Mutational note on a 73-residue minibinder against a thioredoxin-like glutathione S-transferase domain

The target was the glutathione S-transferase N-terminal domain-containing protein from Thermoleophilia, possibly one domain of a longer chain. Its binding site poses a mixed chemical problem. Loops rich in arginine and lysine call for acidic partners, while an exposed tryptophan, a proline and a helical face of small and aliphatic residues call for hydrophobic ones. Further along lie acidic helical residues and a loop whose backbone offers polar groups. A binder must satisfy all of these at once. Every structure and every binding effect described here was computed; none was measured.

Target sequence: MSHPRLFHRWKCPWCAAARQAAGNVEAPVAFVEVPRNRVDRDELEAVSGQRRVPVLVDGDTVVVGSQRIVRHFYATYGDDSFTRSIAELDLEIAALETIERPILDG
Starting binder sequence: QPNYANIFFKAMREARGMSKKEIEEYMKKLAAEYGVDYAAVASDEEDSDDEDSMAAFLRKLYRQNLALAELNQ

The two are predicted to dock like this:
């Protein structure tokens, strides 16, 4: 099976950002809604090592967190119009990794 | 249902280059717009990770924008 899988919740705002990015680049994504209670998210933990959403599994690549997922969609499925957005996301991700890692992971 | 994606992307674009005070005013406006208590949005306490909550969304967004503003100093 070849479609990326987005582990998400419909009501989760960060997941909505990831879903919108998928739509913006017309990526063929299978949505996998996880249980509301994190203790019930065994599949998500097995594939990603943690239980928070959103998480994208695209082939062998596991991407955790909305900003990284948006960047992934733009870089993998987007055309040249997303180049500036990718550059902005790279700066933001790098900055948050040095100062506020928990924000990026969640 | 709020358009969370629009809120997220607009905030990240518009907050770029804002000072801490400008981000504070922006977040006060967003909280008021969505009927959320600004005190809850501005809280620095670790809270429930209710992924479905507008208040939790705005709190994380606020923290992200503040972290980015510190890098511009």
């Amino acid at each position: 099976m070849s479609h990326p899988r987005l582990f998400h919740r419909w009501k989760c705002p960060w997941c909505a950002a990831a879903r919108q990015a998928a739509g913006n680049v017309e990526a063929p994504v299978a949505f996998v809604e996880v249980p509301r209670n994190r203790v019930d998210r065994d599949e998500l933990e097995a594939v990603s090592g943690q239980r928070r959403v959103p998480v994208l599994v695209d082939g062998d690549t596991v991407v955790v967190g909305s900003q990284r997922i948006v960047r992934h969609f733009y870089a993998t499925y987007g055309d040249d119009s997303f180049t500036r957005s990718i550059a902005e996301l790279d700066l933001e991700i790098a900055a948050l990794e040095t100062i506020e890692r928990p924000i990026l992971d969640g | 249902q709020p358009n969370y994606a629009n809120i997220f992307f607009k905030a990240m674009r518009e907050a770029r280059g804002m000072s801490k005070k400008e981000i504070e005013e922006y977040m006060k406006k967003l909280a008021a717009e969505y009927g959320v208590d600004y005190a809850a949005v501005a809280s620095d306490e670790e809270d429930s990770d209710d992924e479905d909550s507008m208040a939790a969304f705005l709190r994380k967004l606020y923290r992200q924008n503040l972290a980015l503003a510190e890098l511009n100093q």

In the starting model, helix 1 of the binder placed Y4, A5, F8 and F9 against the target's P13, A16, Q20, W14, A17, Q67 and V70. An acidic loop, D49 to D52, faced the target's R9, K11, R36, R38 and R41. Helix 4 laid F57, K60, L61, Q64, A67, L68 and L71 along W14, E92, A95, I99 and I103. This design was the first reference.

The first mutant carried F57M. F57, on helix 4 of the binder, lay against the target's P13 and W14. It was through F57M that the binder was modified, and its predicted affinity for the target held steady, so the reference was retained. In the model, M57 kept both neighbors and added K11. The likely reason is that methionine, also large and hydrophobic, covered the same surface as phenylalanine.

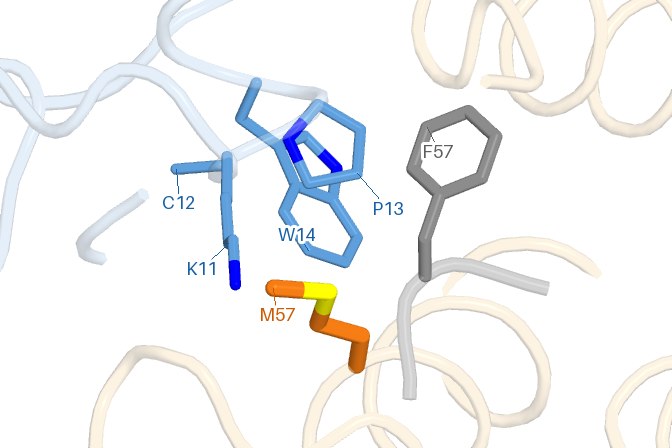
Close-up of F57M with target residues K11, C12, P13 and W14; the old side chain is gray, the new one orange and the target's residues blue. Dashes in these pictures mark polar contacts in a single prediction; only those that persist from model to model count as bonds in the text.

The next mutant combined D49N/L61E/A67S. In the reference, binder D49 formed a salt bridge with target R38, L61 lay on W14, and A67 rested on I99. The D49N/L61E/A67S variant was set against the reference, and its predicted binding was found to be far inferior; the reference stood. No reliable interface was modelled, so the new contacts are unknown. The mutant removed one negative charge facing an arginine and put another beside a tryptophan, either of which could have hurt, but the three mutations cannot be separated.

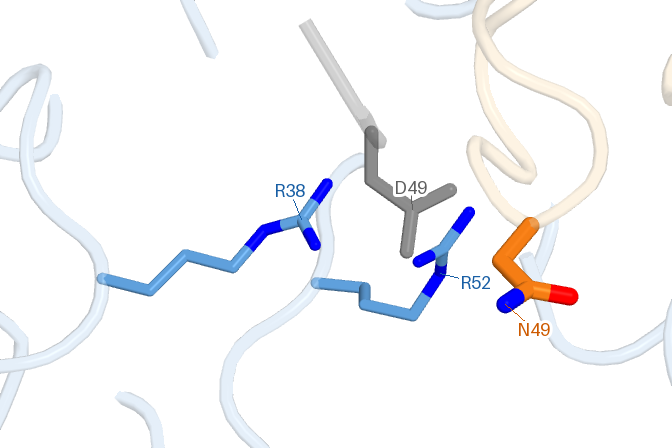
Close-up of D49N, laid onto the earlier design's pose, with target residues R38 and R52.

Q64L altered a helix 4 residue of the binder whose side chain rested on the target's I103. The binder with Q64L was expected to bind the target much less avidly than the reference, which was kept. The model offered no trustworthy placement of L64. Leucine is similar in size to glutamine but cannot hydrogen-bond, so the loss of polarity is a plausible cause, although the reference showed only packing here.

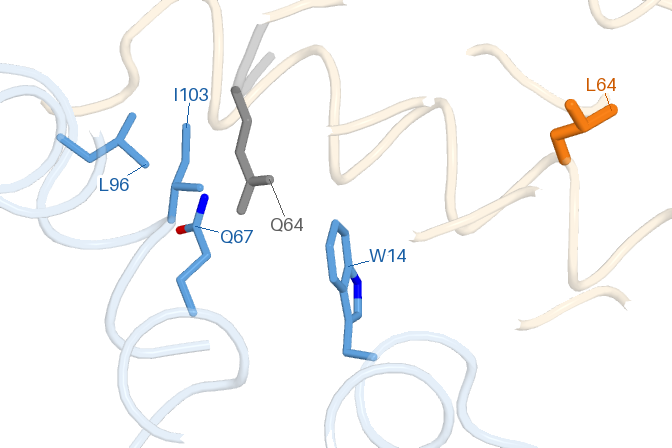
Close-up of Q64L, laid onto the earlier design's pose, with target residues W14, Q67, L96 and I103.

Q64F tested a bulkier side chain at the same position, again replacing the glutamine that sat against I103. Predicted effect on affinity, Q64F: strongly detrimental. The reference was unchanged. Once more the predicted complex was too uncertain to assign contacts to F64. Phenylalanine shares with leucine the lack of an amide, which fits the idea that this position favors a polar side chain.

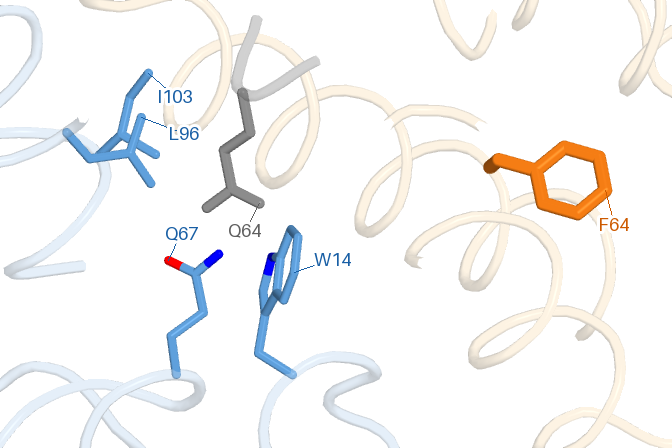
Close-up of Q64F, laid onto the earlier design's pose, with target residues W14, Q67, L96 and I103.

The F8Y/E51H/L61Y mutant changed three regions. Binder F8, on helix 1, contacted the target's W14, A17 and Q67. E51, in the loop, formed salt bridges with R38 and R41, hydrogen-bonded to the backbone of V53 and touched C12. L61 lay on W14. Checked in silico, F8Y/E51H/L61Y looked like a binder downgrade, and it was not carried forward. No dependable pose came with it. Replacing the acidic E51 with histidine would give up a negative charge facing two arginines, a likely contributor, but the shares of the three mutations remain unknown.

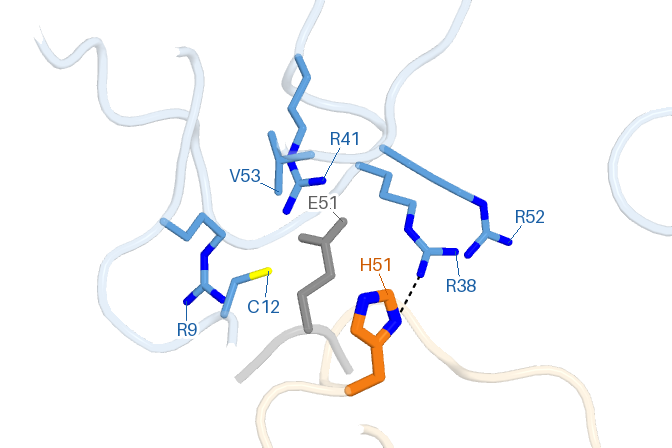
Close-up of E51H with target residues R9, C12, R38, R41, R52 and V53.

K60H addressed a helix 4 lysine of the binder that lay along the target's W14, with its positive charge near that of R52. Annotation for the binder: K60H was predicted to make it bind the target worse, and the reference stayed in place. The contacts of H60 could not be read from the model with any confidence. Histidine is shorter than lysine and mostly uncharged near neutral pH; the result suggests that lysine's length or charge was useful despite the nearby arginine.

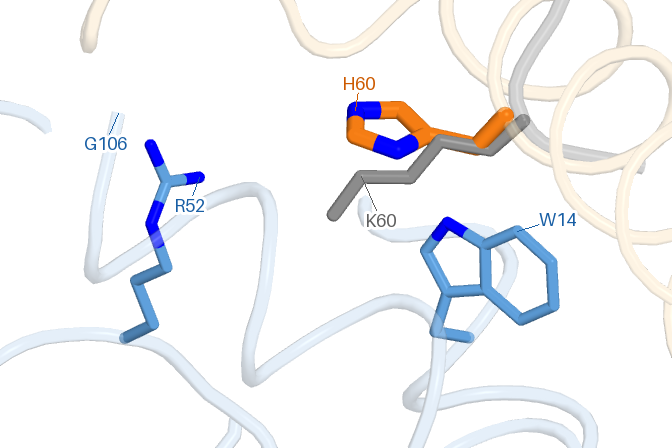
Close-up of K60H with target residues W14, R52 and G106.

Q1E changed the first residue of the binder, a glutamine in a flexible stretch that made no steady contact with the target. It was through Q1E that the binder was modified, and its predicted affinity for the target rose strongly. This mutant became the new reference. E1 itself only grazed A16. Nearby, Y4 also reached A17, the backbone of A5 hydrogen-bonded to Q20, and F8 reached L89. These shifts accompanied the gain, but the contacts of E1 are too slight to explain its size.

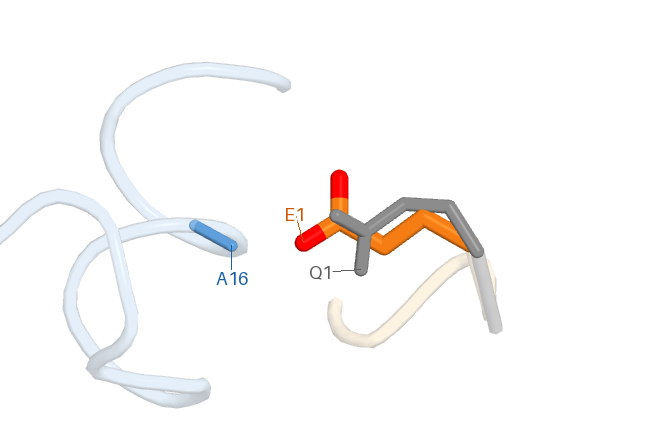
Close-up of Q1E, with the old binder laid onto the new pose, and target residue A16.

Against this updated reference, D50A removed an acidic loop side chain of the binder that made only marginal contact with the target's R36. The D50A variant was set against the reference, and its predicted binding was found to be far inferior, so the reference was kept. A50 made no steady contact, while E51 gained packing on V53. Losing a negative charge near an arginine is the likeliest cause, though so light a contact does not account for so large an effect.

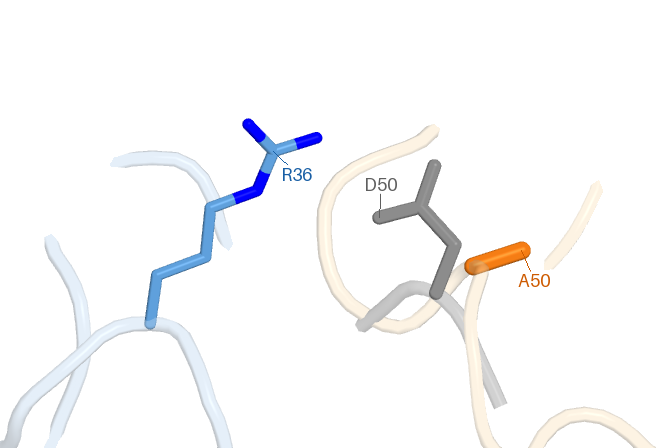
Close-up of D50A with target residue R36.

K60A shortened the helix 4 lysine. In the current reference, binder K60 lay on W14, sat near R52 and hydrogen-bonded to the backbone of target D105. The binder with K60A was expected to bind the target less avidly than the reference, which stood. A60 still touched W14, but the hydrogen bond was gone and the whole pose shifted, with Y4 losing A16 and A17. As with histidine, the simplest inference is that the position needed lysine's long, charged side chain.

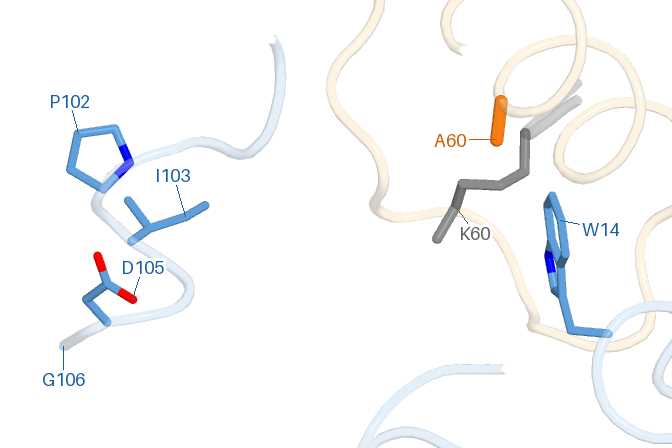
Close-up of K60A with target residues W14, P102, I103, D105 and G106.

F9L trimmed a helix 1 aromatic of the binder that lay among the target's V70, Y74, S85 and L89. Predicted effect on affinity, F9L: beneficial. The mutant became the reference. L9 kept only L89, fewer contacts than before. Elsewhere, E1 gained a hydrogen bond to Q20, and F8 moved from L89 and E92 toward A17 and V70. The direct contacts of L9 do not explain the improvement; the rearrangement around it may have contributed.

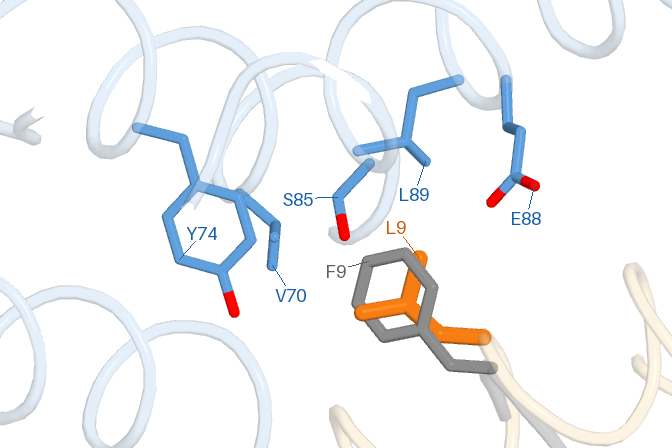
Close-up of F9L with target residues V70, Y74, S85, E88 and L89.

The A5V/L9F/A11V mutant altered three positions of helix 1. In the reference, binder A5 touched target A17, L9 touched L89, and A11 had no steady contact. Checked in silico, A5V/L9F/A11V looked like a binder upgrade, and it was carried forward, so position 9 was phenylalanine again. V5 now covered A17, Q20 and V70, and its backbone hydrogen-bonded to Q20. F9 regained V70, Y74 and S85 while keeping L89, and V11 remained clear of the target. Larger hydrophobic side chains at 5 and 9 plausibly covered more of this nonpolar patch, but the trio was scored together.

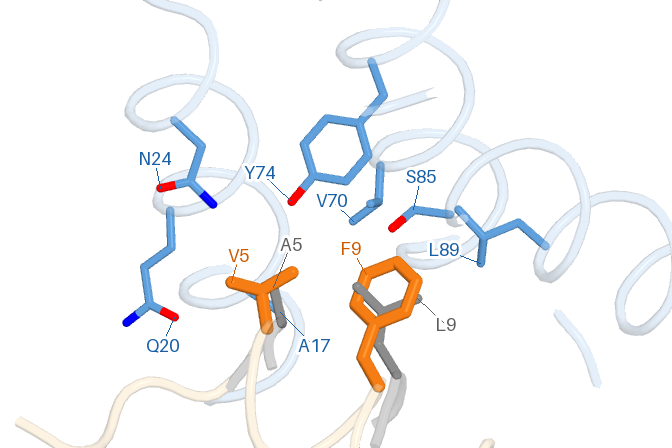
Close-up of A5V and L9F with target residues A17, Q20, N24, V70, Y74, S85 and L89.

V5Q/D52I/L71R was built on that new reference. Binder V5 had the contacts just described, loop residue D52 formed a salt bridge with target R9 and lay on K11, and L71 of helix 4 sat against A95. Annotation for the binder: V5Q/D52I/L71R was predicted to make it bind the target much worse. The reference remained. Q5 hydrogen-bonded to Q67 but kept only V70 of its former contacts, I52 stayed on K11 without the salt bridge, and R71 hydrogen-bonded to the backbone of T98. The pose moved, and F9 lost V70 and Y74. A polar side chain in a largely nonpolar pocket may have contributed, but no single mutation can be blamed.

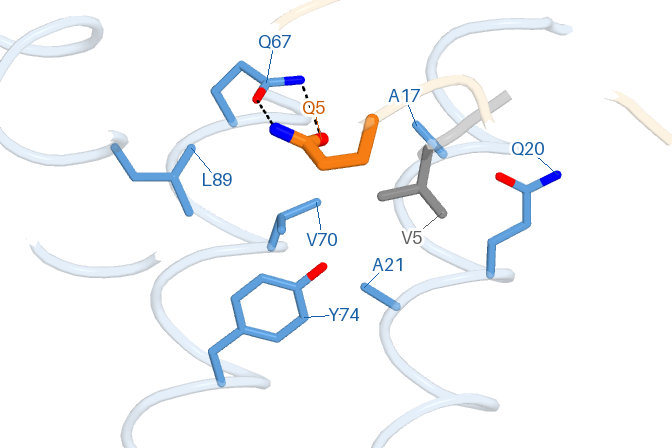
Close-up of V5Q with target residues A17, Q20, A21, Q67, V70, Y74 and L89.

The D47F/E51Y/A67V mutant touched the loop and helix 4. Binder D47 only brushed R38; E51 held salt bridges with R38 and R41 and a hydrogen bond to the backbone of V53; A67 lightly met L96, I99 and I103. It was through D47F/E51Y/A67V that the binder was modified, and its predicted affinity for the target fell sharply, leaving the reference as it was. The new side chains could not be placed reliably. Two negative charges facing an arginine-rich surface were removed together, a reasonable but unproven explanation.

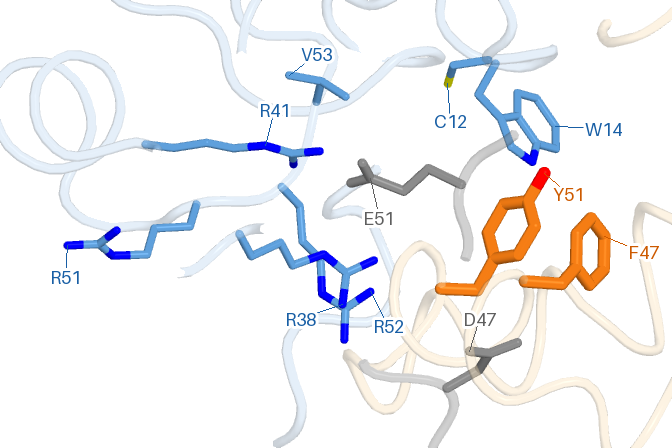
Close-up of E51Y and D47F, laid onto the earlier design's pose, with target residues C12, W14, R38, R41, R51, R52 and V53.

D52R reversed the charge of the loop aspartate that paired with target R9 and lay on K11. The D52R variant was set against the reference, and its predicted binding was found to be indistinguishable; the reference was retained. R52 lost the salt bridge and sat near the like charge of K11, yet it still packed there and shared a backbone-to-backbone hydrogen bond with K11. Charge alone would have suggested a loss, so the contacts do not fully explain the neutral result.

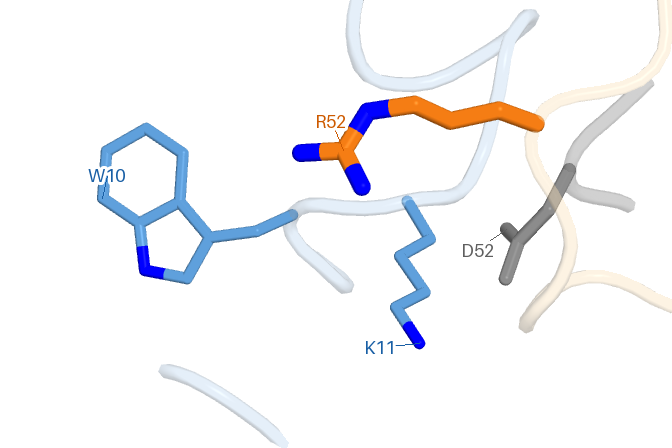
Close-up of D52R, with the old binder laid onto the new pose, and target residues W10 and K11.

P2A/R13F/K60S combined changes at both ends of the interface. The backbone of binder P2 hydrogen-bonded to target Q20. R13, on helix 1, formed a salt bridge with E88 and a hydrogen bond to S85. K60 lay on W14 and G106 and hydrogen-bonded to S66 and to the backbone of L104 and G106. The binder with P2A/R13F/K60S was expected to bind the target less avidly than the reference, which was kept. A2 preserved its backbone bond, F13 kept only packing on E88, and S60 held W14 alone, by packing and a hydrogen bond. The lost charged and polar contacts at 13 and 60 are the likely cause, in unknown proportion.

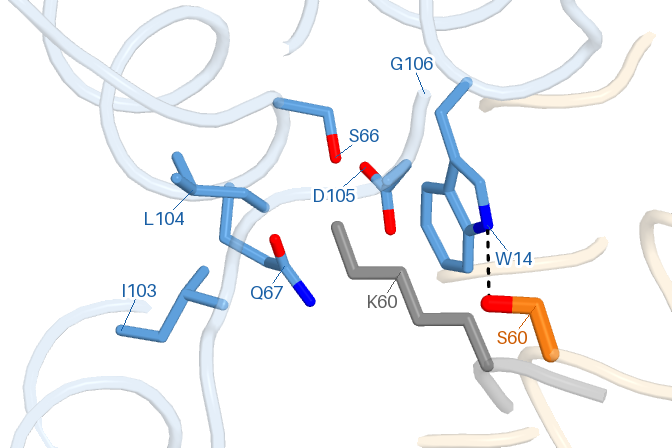
Close-up of K60S with target residues W14, S66, Q67, I103, L104, D105 and G106.

F57W enlarged the helix 4 aromatic that lay on the target's P13 and W14 and whose backbone hydrogen-bonded to W14. Predicted effect on affinity, F57W: none expected. The reference was unchanged. W57 kept P13 and W14 but lost the backbone hydrogen bond, and L61 came away from W14. Tryptophan, another large aromatic, probably preserved enough hydrophobic cover to offset those losses.

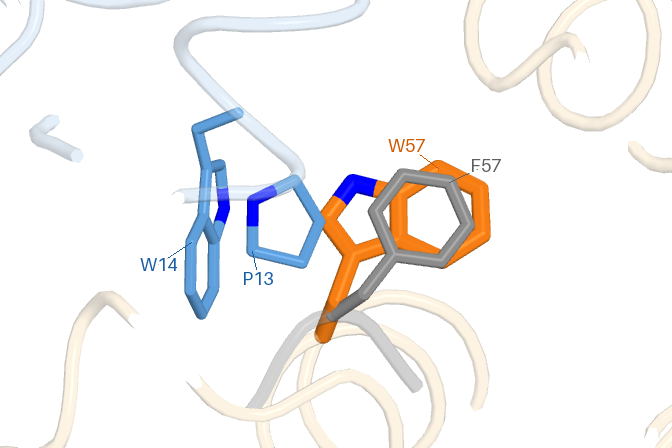
Close-up of F57W with target residues P13 and W14.

V5A isolated one position of helix 1. Binder V5 lay on the target's A17, Q20 and V70, with its backbone hydrogen-bonded to Q20. Checked in silico, V5A looked like a severe binder downgrade, and the reference stood. A5 touched only Q20, the backbone bond disappeared, and E1 lost its own hydrogen bond to Q20. The smaller side chain probably left the nonpolar surface at A17 and V70 uncovered.

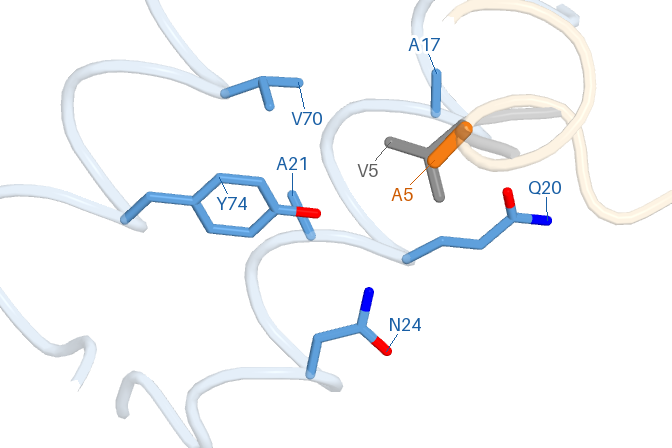
Close-up of V5A with target residues A17, Q20, A21, N24, V70 and Y74.

E1V/Y4L/F8I changed three residues near the start of the binder. E1 hydrogen-bonded to target Q20; Y4 lay on P13, A16 and A17, with a backbone hydrogen bond to Q20; F8 covered W14, Q67 and L89. Annotation for the binder: E1V/Y4L/F8I was predicted to make it bind the target worse, so it was set aside. V1 only skimmed Q20, L4 lost A16 but kept its backbone bond, and I8 retained W14 alone. Losing a polar contact and two aromatic side chains offers a plausible joint explanation, without showing which mattered most.

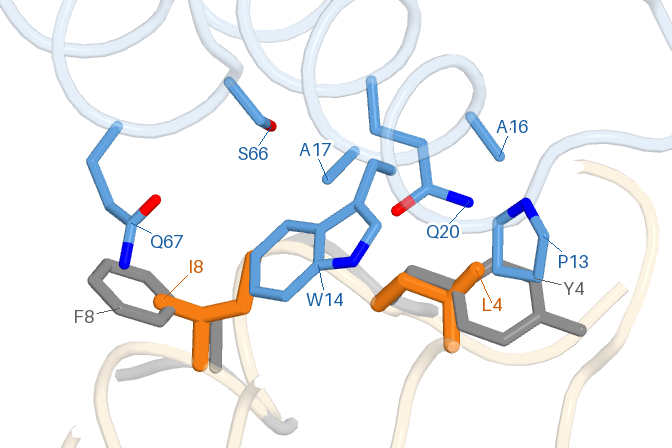
Close-up of Y4L and F8I with target residues P13, W14, A16, A17, Q20, S66 and Q67.

The best design overall was therefore the A5V/L9F/A11V mutant. Relative to the starting binder it carried Q1E, A5V and A11V, with F9 restored, and its predicted binding was far stronger.

Best binder sequence: EPNYVNIFFKVMREARGMSKKEIEEYMKKLAAEYGVDYAAVASDEEDSDDEDSMAAFLRKLYRQNLALAELNQ

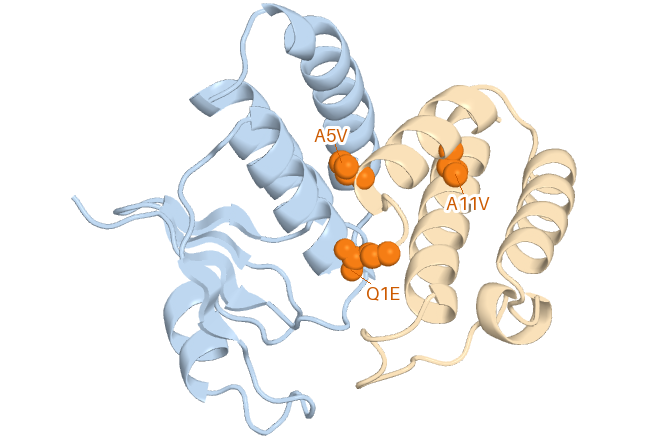
The whole final complex, with the target pale blue, the binder pale orange and the side chains that differ from the start shown as orange spheres.

Taken together, the predictions favored a binder that met this target with three kinds of surface. On helix 1, position 5 wanted a medium-sized hydrophobic side chain against A17 and V70: valine was far better than alanine when tested alone, and glutamine appeared only in a failing combination. Y4 and F8 covered P13, W14 and neighboring residues, and their replacements fared worse only in groups, so keeping both aromatics is prudent rather than established. Position 9 accepted leucine in one background and phenylalanine in another, so its preference depended on context. Glutamate at position 1 was clearly favored over glutamine, for reasons the contacts left open.

The loop facing the arginines favored acidic side chains. D50 was needed even though its contact was slight, and E51, paired with R38 and R41, was lost only in mutants that scored worse. Position 52 was more forgiving, since arginine there was neutral.

On helix 4, Q64 favored its polar amide over leucine or phenylalanine, and K60 its long, charged side chain over histidine or alanine. Position 57 needed only a large hydrophobic residue: phenylalanine, methionine and tryptophan were equivalent. The predictions therefore advise against trimming V5, stripping negative charge from D50, or replacing Q64 with a hydrophobic residue. They also urge caution, though with less certainty, about losing E51 or the R13 pairing with E88.